Side-chain swaps in a minibinder against a DUF3973 protein

The site on this target, a DUF3973 domain-containing protein from Bacillota, posed a problem of mixed chemistry. It consisted mostly of loops, where acidic side chains and backbone polar groups lay among tryptophan, methionine and leucine. Covering nonpolar groups is generally favorable, but stripping water from their polar neighbors is costly.

Target sequence: MKIICRKCNVEISKQVKELDDLSLLNENDGKDYIPEGFFIVDKDEENIGTKGNIIINLKDLINSNYHPDESRLNGCCGNDGLDGLNRVCVNNHEIGTENSDCWMPHFIALEPHLVKLVNN

Starting 79-residue minibinder: PVFQQLTEIEQKLLKFKLRKVKYKLDNGMSEEEAIKELDDNVDFFIKKLVKSGRGFFDDPSGEEKIEKLKKEMRKLLLQ

Backbone model:
Amino acid sequence: MKIICRKCNVEISKQVKELDDLSLLNENDGKDYIPEGFFIVDKDEENIGTKGNIIINLKDLINSNYHPDESRLNGCCGNDGLDGLNRVCVNNHEIGTENSDCWMPHFIALEPHLVKLVNN
Amino acid sequence: PVFQQLTEIEQKLLKFKLRKVKYKLDNGMSEEEAIKELDDNVDFFIKKLVKSGRGFFDDPSGEEKIEKLKKEMRKLLLQ
Repeated sequence: MKIICRKCNVEISKQVKELDDLSLLNENDGKDYIPEGFFIVDKDEENIGTKGNIIINLKDLINSNYHPDESRLNGCCGNDGLDGLNRVCVNNHEIGTENSDCWMPHFIALEPHLVKLVNN
Repeated sequence: PVFQQLTEIEQKLLKFKLRKVKYKLDNGMSEEEAIKELDDNVDFFIKKLVKSGRGFFDDPSGEEKIEKLKKEMRKLLLQ
């Protein structure tokens, strides 16, 4: 599968497939949360009718830039994701949040209303 | 509840810390030590959030919000 920007249809991910074995997730600080080539939908069981964020590895993000609003790009040794969406597609449409600081697991959280999973 | 007023990313980051402390509690850490570690993680998180310019905890009611969040997180830890 690929993930595309809903506004311009540019591909913003490498080839990914849904991770079936959640024991492969790594919640250690500074480590990749999810292995390369995989995605998960981060569902909260208390919010059953709500689409969750699509989570991918930092290395699986393509055709993306940092948000032009530099106030969103805070962190110590990476981006902490605490100032709103910090990633755009190459056409400057907001897509999600990079979480890459040293005190957190590393992942990209893509907004389900801004991006779309497609079969290619 | 203060936890539910946080953004999805903020909630996710706190849940990582909660699960780490919960694992230690389930594997022999005392409740007193686990509560202290969780409170320390909440304090660290709030310092990061205040530095990032999000004004949720730095208004006149901020100390009340912090204590309420700690109570909510302790409840989740011990259930």

All structures and outcomes were computed rather than measured, with each swap's effect inferred from how a model rated the predicted interface. Every swap below was made in the binder.

The first mutant carried I9→N in helix 1, where the isoleucine had only grazed target N53, G81, T97, N99, F107 and A109. It ranked far worse than the start. The model could not place it with confidence, and such faint original contacts did little to explain the loss.

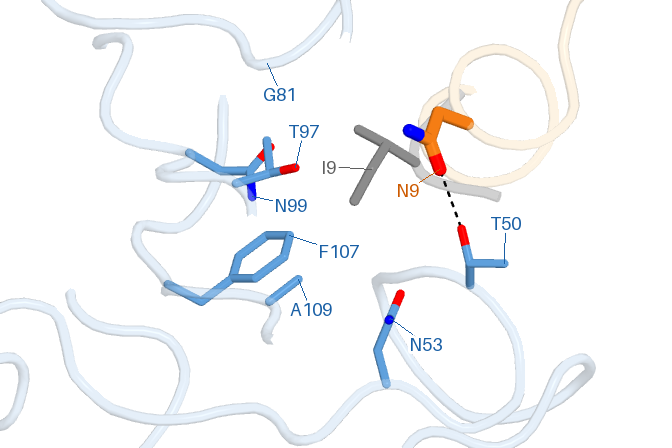
I9→N, with the old side chain in gray, the new one in orange and target residues, including N53, N99 and F107, in blue. The close-ups each come from a single predicted structure, whose polar contacts are dashed; the discussion ignores those that don't recur across predictions.

The next mutant of the start paired I9→N with Y23→E, at a helix 1 tyrosine that had no consistent target contact. The pair was predicted to strengthen binding and became the current lead. The binder shifted: its N9 and L13 now lay against target L82, its F16 met target I48, and its K12 left target D42 to hydrogen-bond with target T50. Binder E8 lost its hydrogen bond to target N53. The new E23 sat near the like-charged target E27, so its own contacts did not explain the gain. It may have favored a pose that suited N9, but Y23→E was never tried alone.

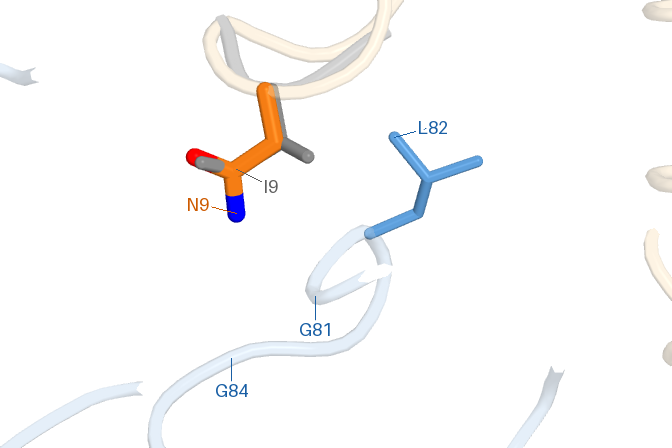
I9→N near target G81, L82 and G84, with the old binder laid onto the new pose.

In helix 2, N41→G and S52→Q were made together. The asparagine had brushed target W103, and the serine had rested against target N74. This mutant ranked far below the current lead and had no reliable pose. Glycine can destabilize a helix, and glutamine may have been too large for the serine's place, but the two effects could not be separated.

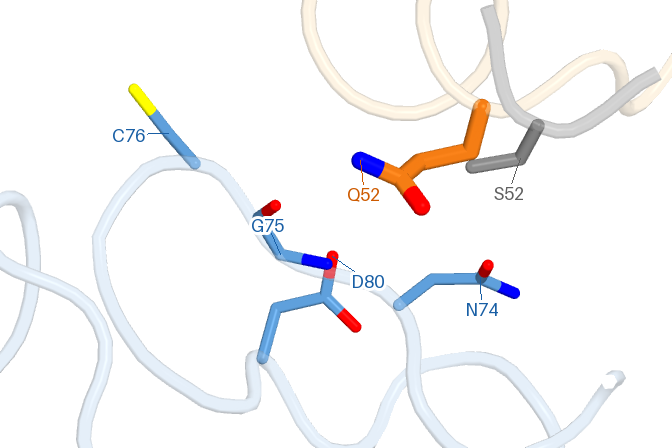
S52→Q beside target N74, G75, C76 and D80.

R54→K changed a loop arginine that had no lasting contact with the target. The swap was predicted to boost binding and was carried forward. The lysine formed a salt bridge with target D83. Since both side chains are positive, the gain probably came from geometry, with the shorter lysine placing its charge more readily beside that carboxylate.

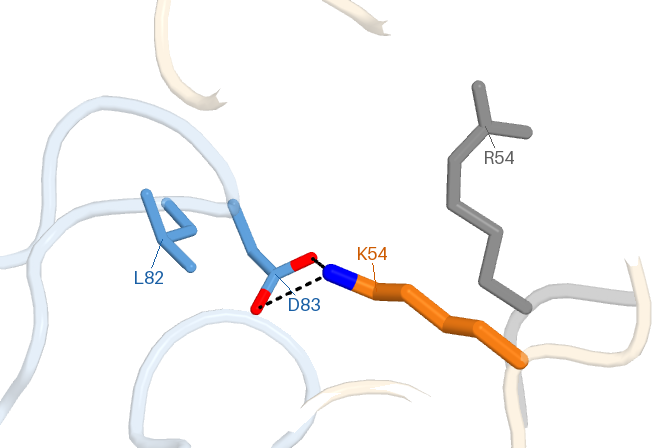
R54→K with target L82 and D83.

F45→V replaced a helix 2 phenylalanine that lay against target W103. Predicted binding weakened sharply, and no dependable pose emerged. Valine was probably too short to reach the tryptophan, and its branching near the backbone also suits a helix poorly.

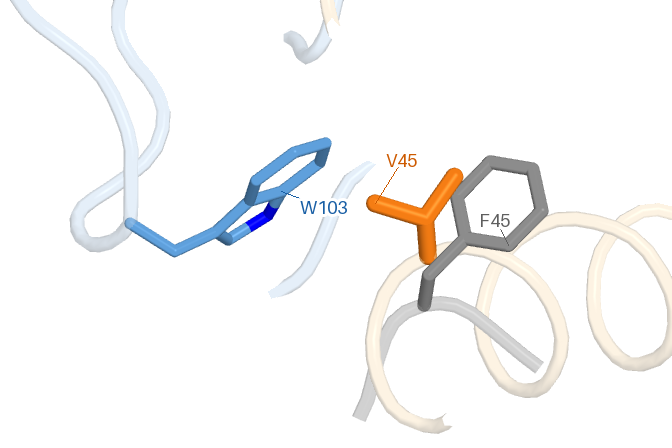
F45→V next to target W103.

The neighboring binder phenylalanine, which also leaned on target W103, was changed by F44→E. The mutant ranked far worse than the current lead. Glutamate still touched the tryptophan, so contact alone was evidently not enough. The swap traded a broad nonpolar ring for a carboxylate, which was likely costly to shield from water and unwelcome near an acidic surface.

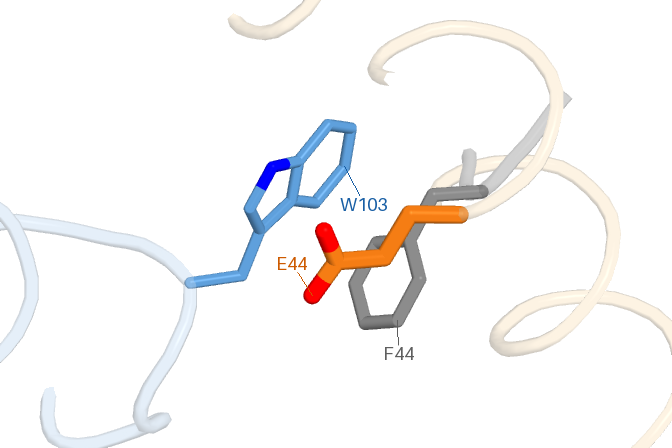
F44→E next to target W103.

F45→D put aspartate in place of the other ring on target W103. This was predicted to diminish binding greatly, and the binder's placement became uncertain. A short, negatively charged side chain presumably offered the tryptophan almost no nonpolar surface.

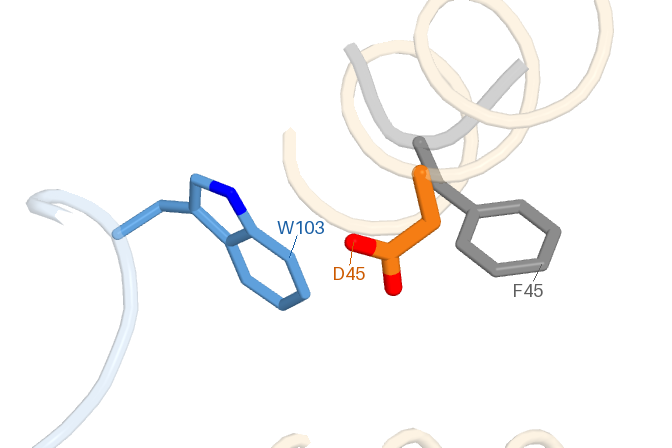
F45→D with target W103.

In helix 1, L13→Q altered a leucine nestled among target L82, W103 and M104. It ranked better and became the current lead. Glutamine kept those contacts and added a hydrogen bond to the backbone of target D80. Binder K12 also settled against target T50, and binder F16 against target M104. The glutamine's methylene groups seemed to stand in for the leucine while its amide satisfied a polar group at the edge of the nonpolar patch.

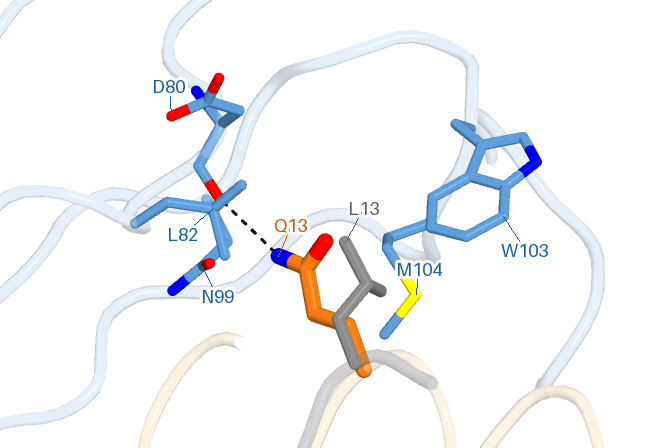
L13→Q among target D80, L82, N99, W103 and M104.

Q13→F then exchanged that glutamine, with its packing and its bond to target D80, for an aromatic residue. A large drop in predicted binding followed. Phenylalanine still met target L82, W103 and M104, but could not make the hydrogen bond. Binder F16 lost touch with target M104 and binder F45 with target W103, suggesting that the bulky ring also displaced its neighbors.

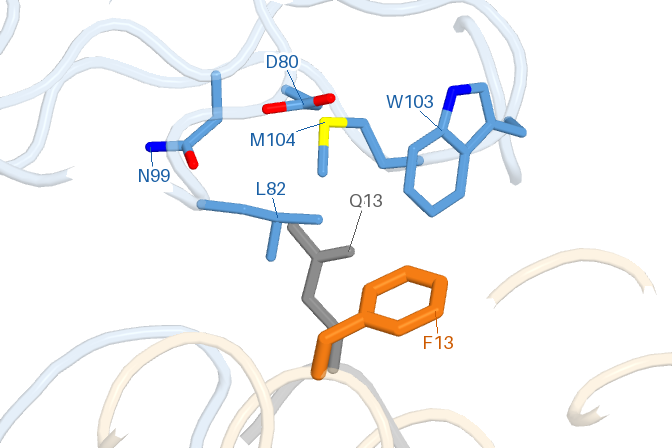
Q13→F among target D80, L82, N99, W103 and M104.

R19→Y in helix 1 was combined with S52→F in helix 2. The arginine had formed a salt bridge with target E27, and the serine had touched target N74. The combination ranked far worse, with no trustworthy pose to inspect. Loss of the charge pair, crowding at binder position 52, or both could have been responsible.

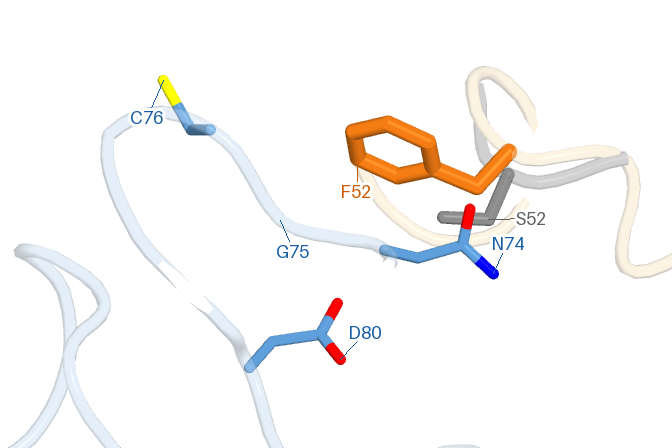
S52→F near target N74, G75, C76 and D80, with the mutant laid onto the earlier design's pose.

Another mutant joined Q13→F, at the glutamine bonded to target D80, with I35→V, at a helix 2 residue that made no regular target contact. It was predicted to weaken binding relative to the current lead. The phenylalanine touched target W103 and M104 but neither D80 nor L82, and the valine remained out of contact. Binder K20 gained packing against target E27, while binder K12 and F16 lost theirs against target T50 and M104, respectively. The missing hydrogen bond was again a likely cost. The contacts did not show why the loss was milder than with Q13→F alone.

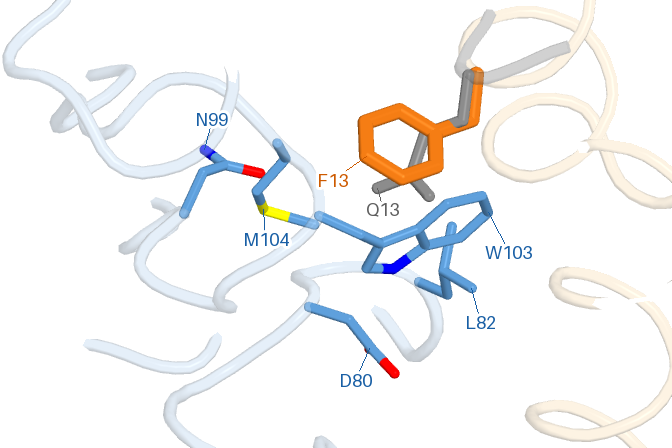
Q13→F in the double mutant, with target D80, L82, N99, W103 and M104.

F45→K substituted lysine for the helix 2 ring resting on target W103. The mutant ranked worse. Lysine lay along target L82 and W103. Elsewhere, binder R19 hydrogen-bonded to the backbone of target N47 and binder K20 pressed against target E27, while binder S52 left target N74. Lysine's long hydrocarbon stem probably replaced part of the ring's surface, which would explain why it cost less than valine or aspartate.

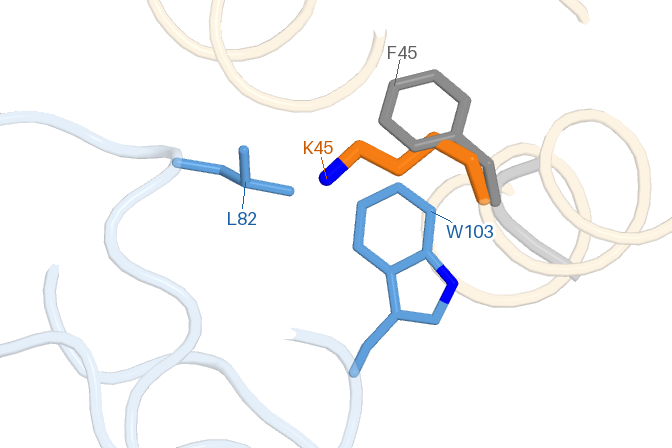
F45→K with target L82 and W103.

F45→L placed leucine at the same contact with target W103. Predicted binding was essentially unchanged, and the current lead kept its phenylalanine. Leucine maintained the packing on the tryptophan. Hydrogen bonds appeared from binder Q13 to target N99 and from binder N41 to target W103, as did a salt bridge from binder K48 to target D80, without net benefit. The position appeared to need nonpolar reach more than an aromatic ring.

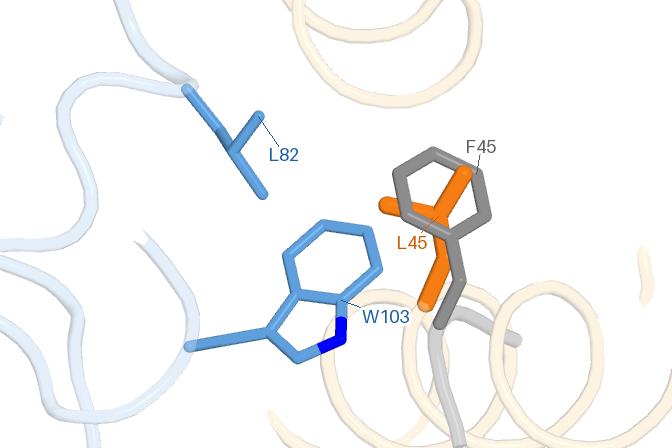
F45→L with target L82 and W103.

Q13→I and R19→K were made together in helix 1, where the glutamine had bonded to the backbone of target D80 and the arginine had paired with target E27. They were predicted to diminish binding severely, and the model found no convincing pose. Isoleucine has no side-chain group for hydrogen bonding, and lysine keeps arginine's charge with less reach, but neither swap could be blamed individually.

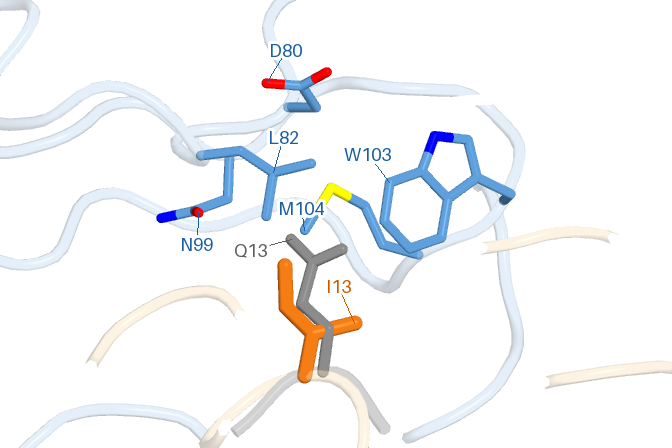
Q13→I among target D80, L82, N99, W103 and M104.

K15→L changed a helix 1 lysine that had no settled partner on the target. It ranked about level with the current lead and was not kept. Leucine touched target N47, binder K12 formed a salt bridge with target D44, and binder R19 lay against target E46 and bonded to its backbone. These peripheral contacts may have been too exposed to add much.

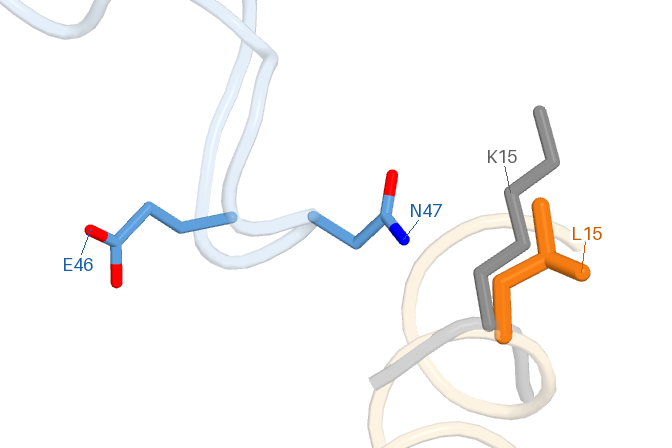
K15→L beside target E46 and N47.

D40→E lengthened an acidic helix 2 side chain that made no persistent target contact. The ranking hardly moved, and the current lead stood. Glutamate found no partner either, consistent with a conservative swap outside the interface.

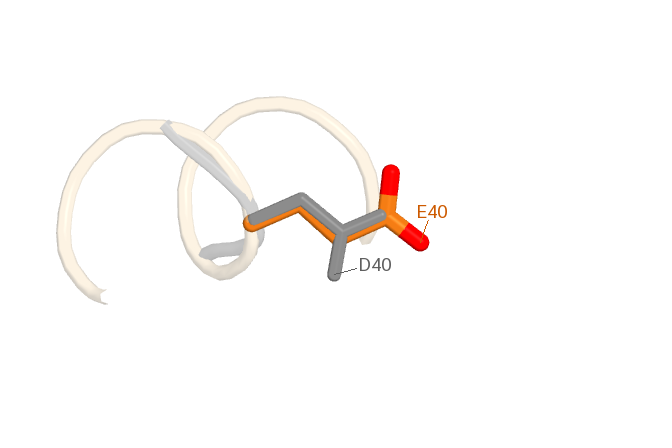
D40→E, with no target residue close enough to be drawn.

F16→I replaced a helix 1 ring that spanned target E27, I48, M104 and P105. The swap was predicted to weaken binding greatly. Isoleucine reached only target I48 and M104. Binder N9 traded its packing on target L82 for a hydrogen bond to the backbone of target G81, and binder K20 lost its salt bridge with target E27. New contacts from binder E8 to target T50 and from binder R19 to the backbone of target E46 did not compensate. The broad ring probably bridged these loops in a way that a smaller, branched side chain could not.

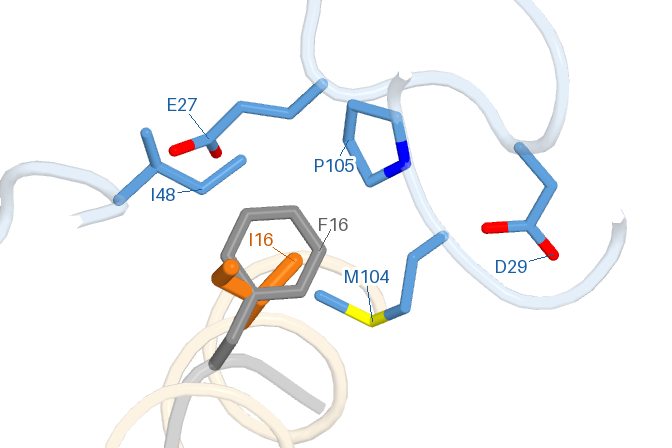
F16→I among target E27, D29, I48, M104 and P105.

The best design of the series carried I9→N, L13→Q, Y23→E and R54→K. It ranked far better than the start, and its interface was predicted with confidence.

Final sequence: PVFQQLTENEQKQLKFKLRKVKEKLDNGMSEEEAIKELDDNVDFFIKKLVKSGKGFFDDPSGEEKIEKLKKEMRKLLLQ

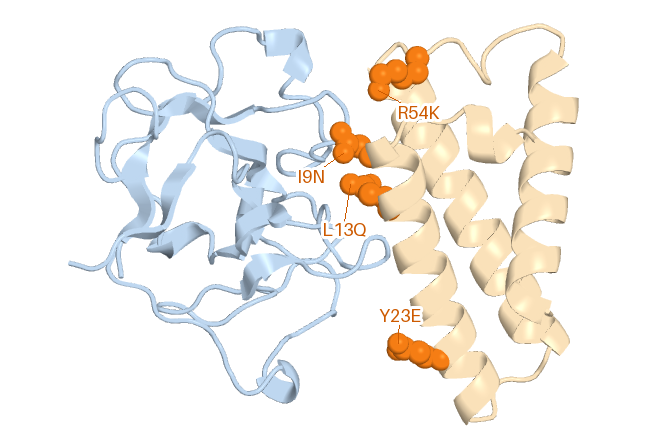
The whole final complex, with the target in pale blue, the binder in pale orange and the side chains that differ from the start as orange spheres.

The predictions favored a binder with large nonpolar side chains at the center of the interface: F16 across target I48, M104 and P105, and F44 and F45 against target W103, with leucine serving about as well at position 45. At binder position 13 they favored glutamine, which packed among target L82, W103 and M104 while bonding to the backbone of target D80. Binder N9, against target L82, was favored only in company with binder E23.

Around that center, positive binder residues met the target's acids in the model: K17 with target D29, R19 and K20 with target E27, K48 with target D101, and K54 with target D83. Of these, only the lysine at position 54 was supported by a single swap.

The predictions disfavored acidic residues facing target W103, short branched side chains at binder positions 16 and 45, and phenylalanine at position 13. Keeping binder S52 small and R19 intact also looked prudent, although changes there were tried only alongside other swaps.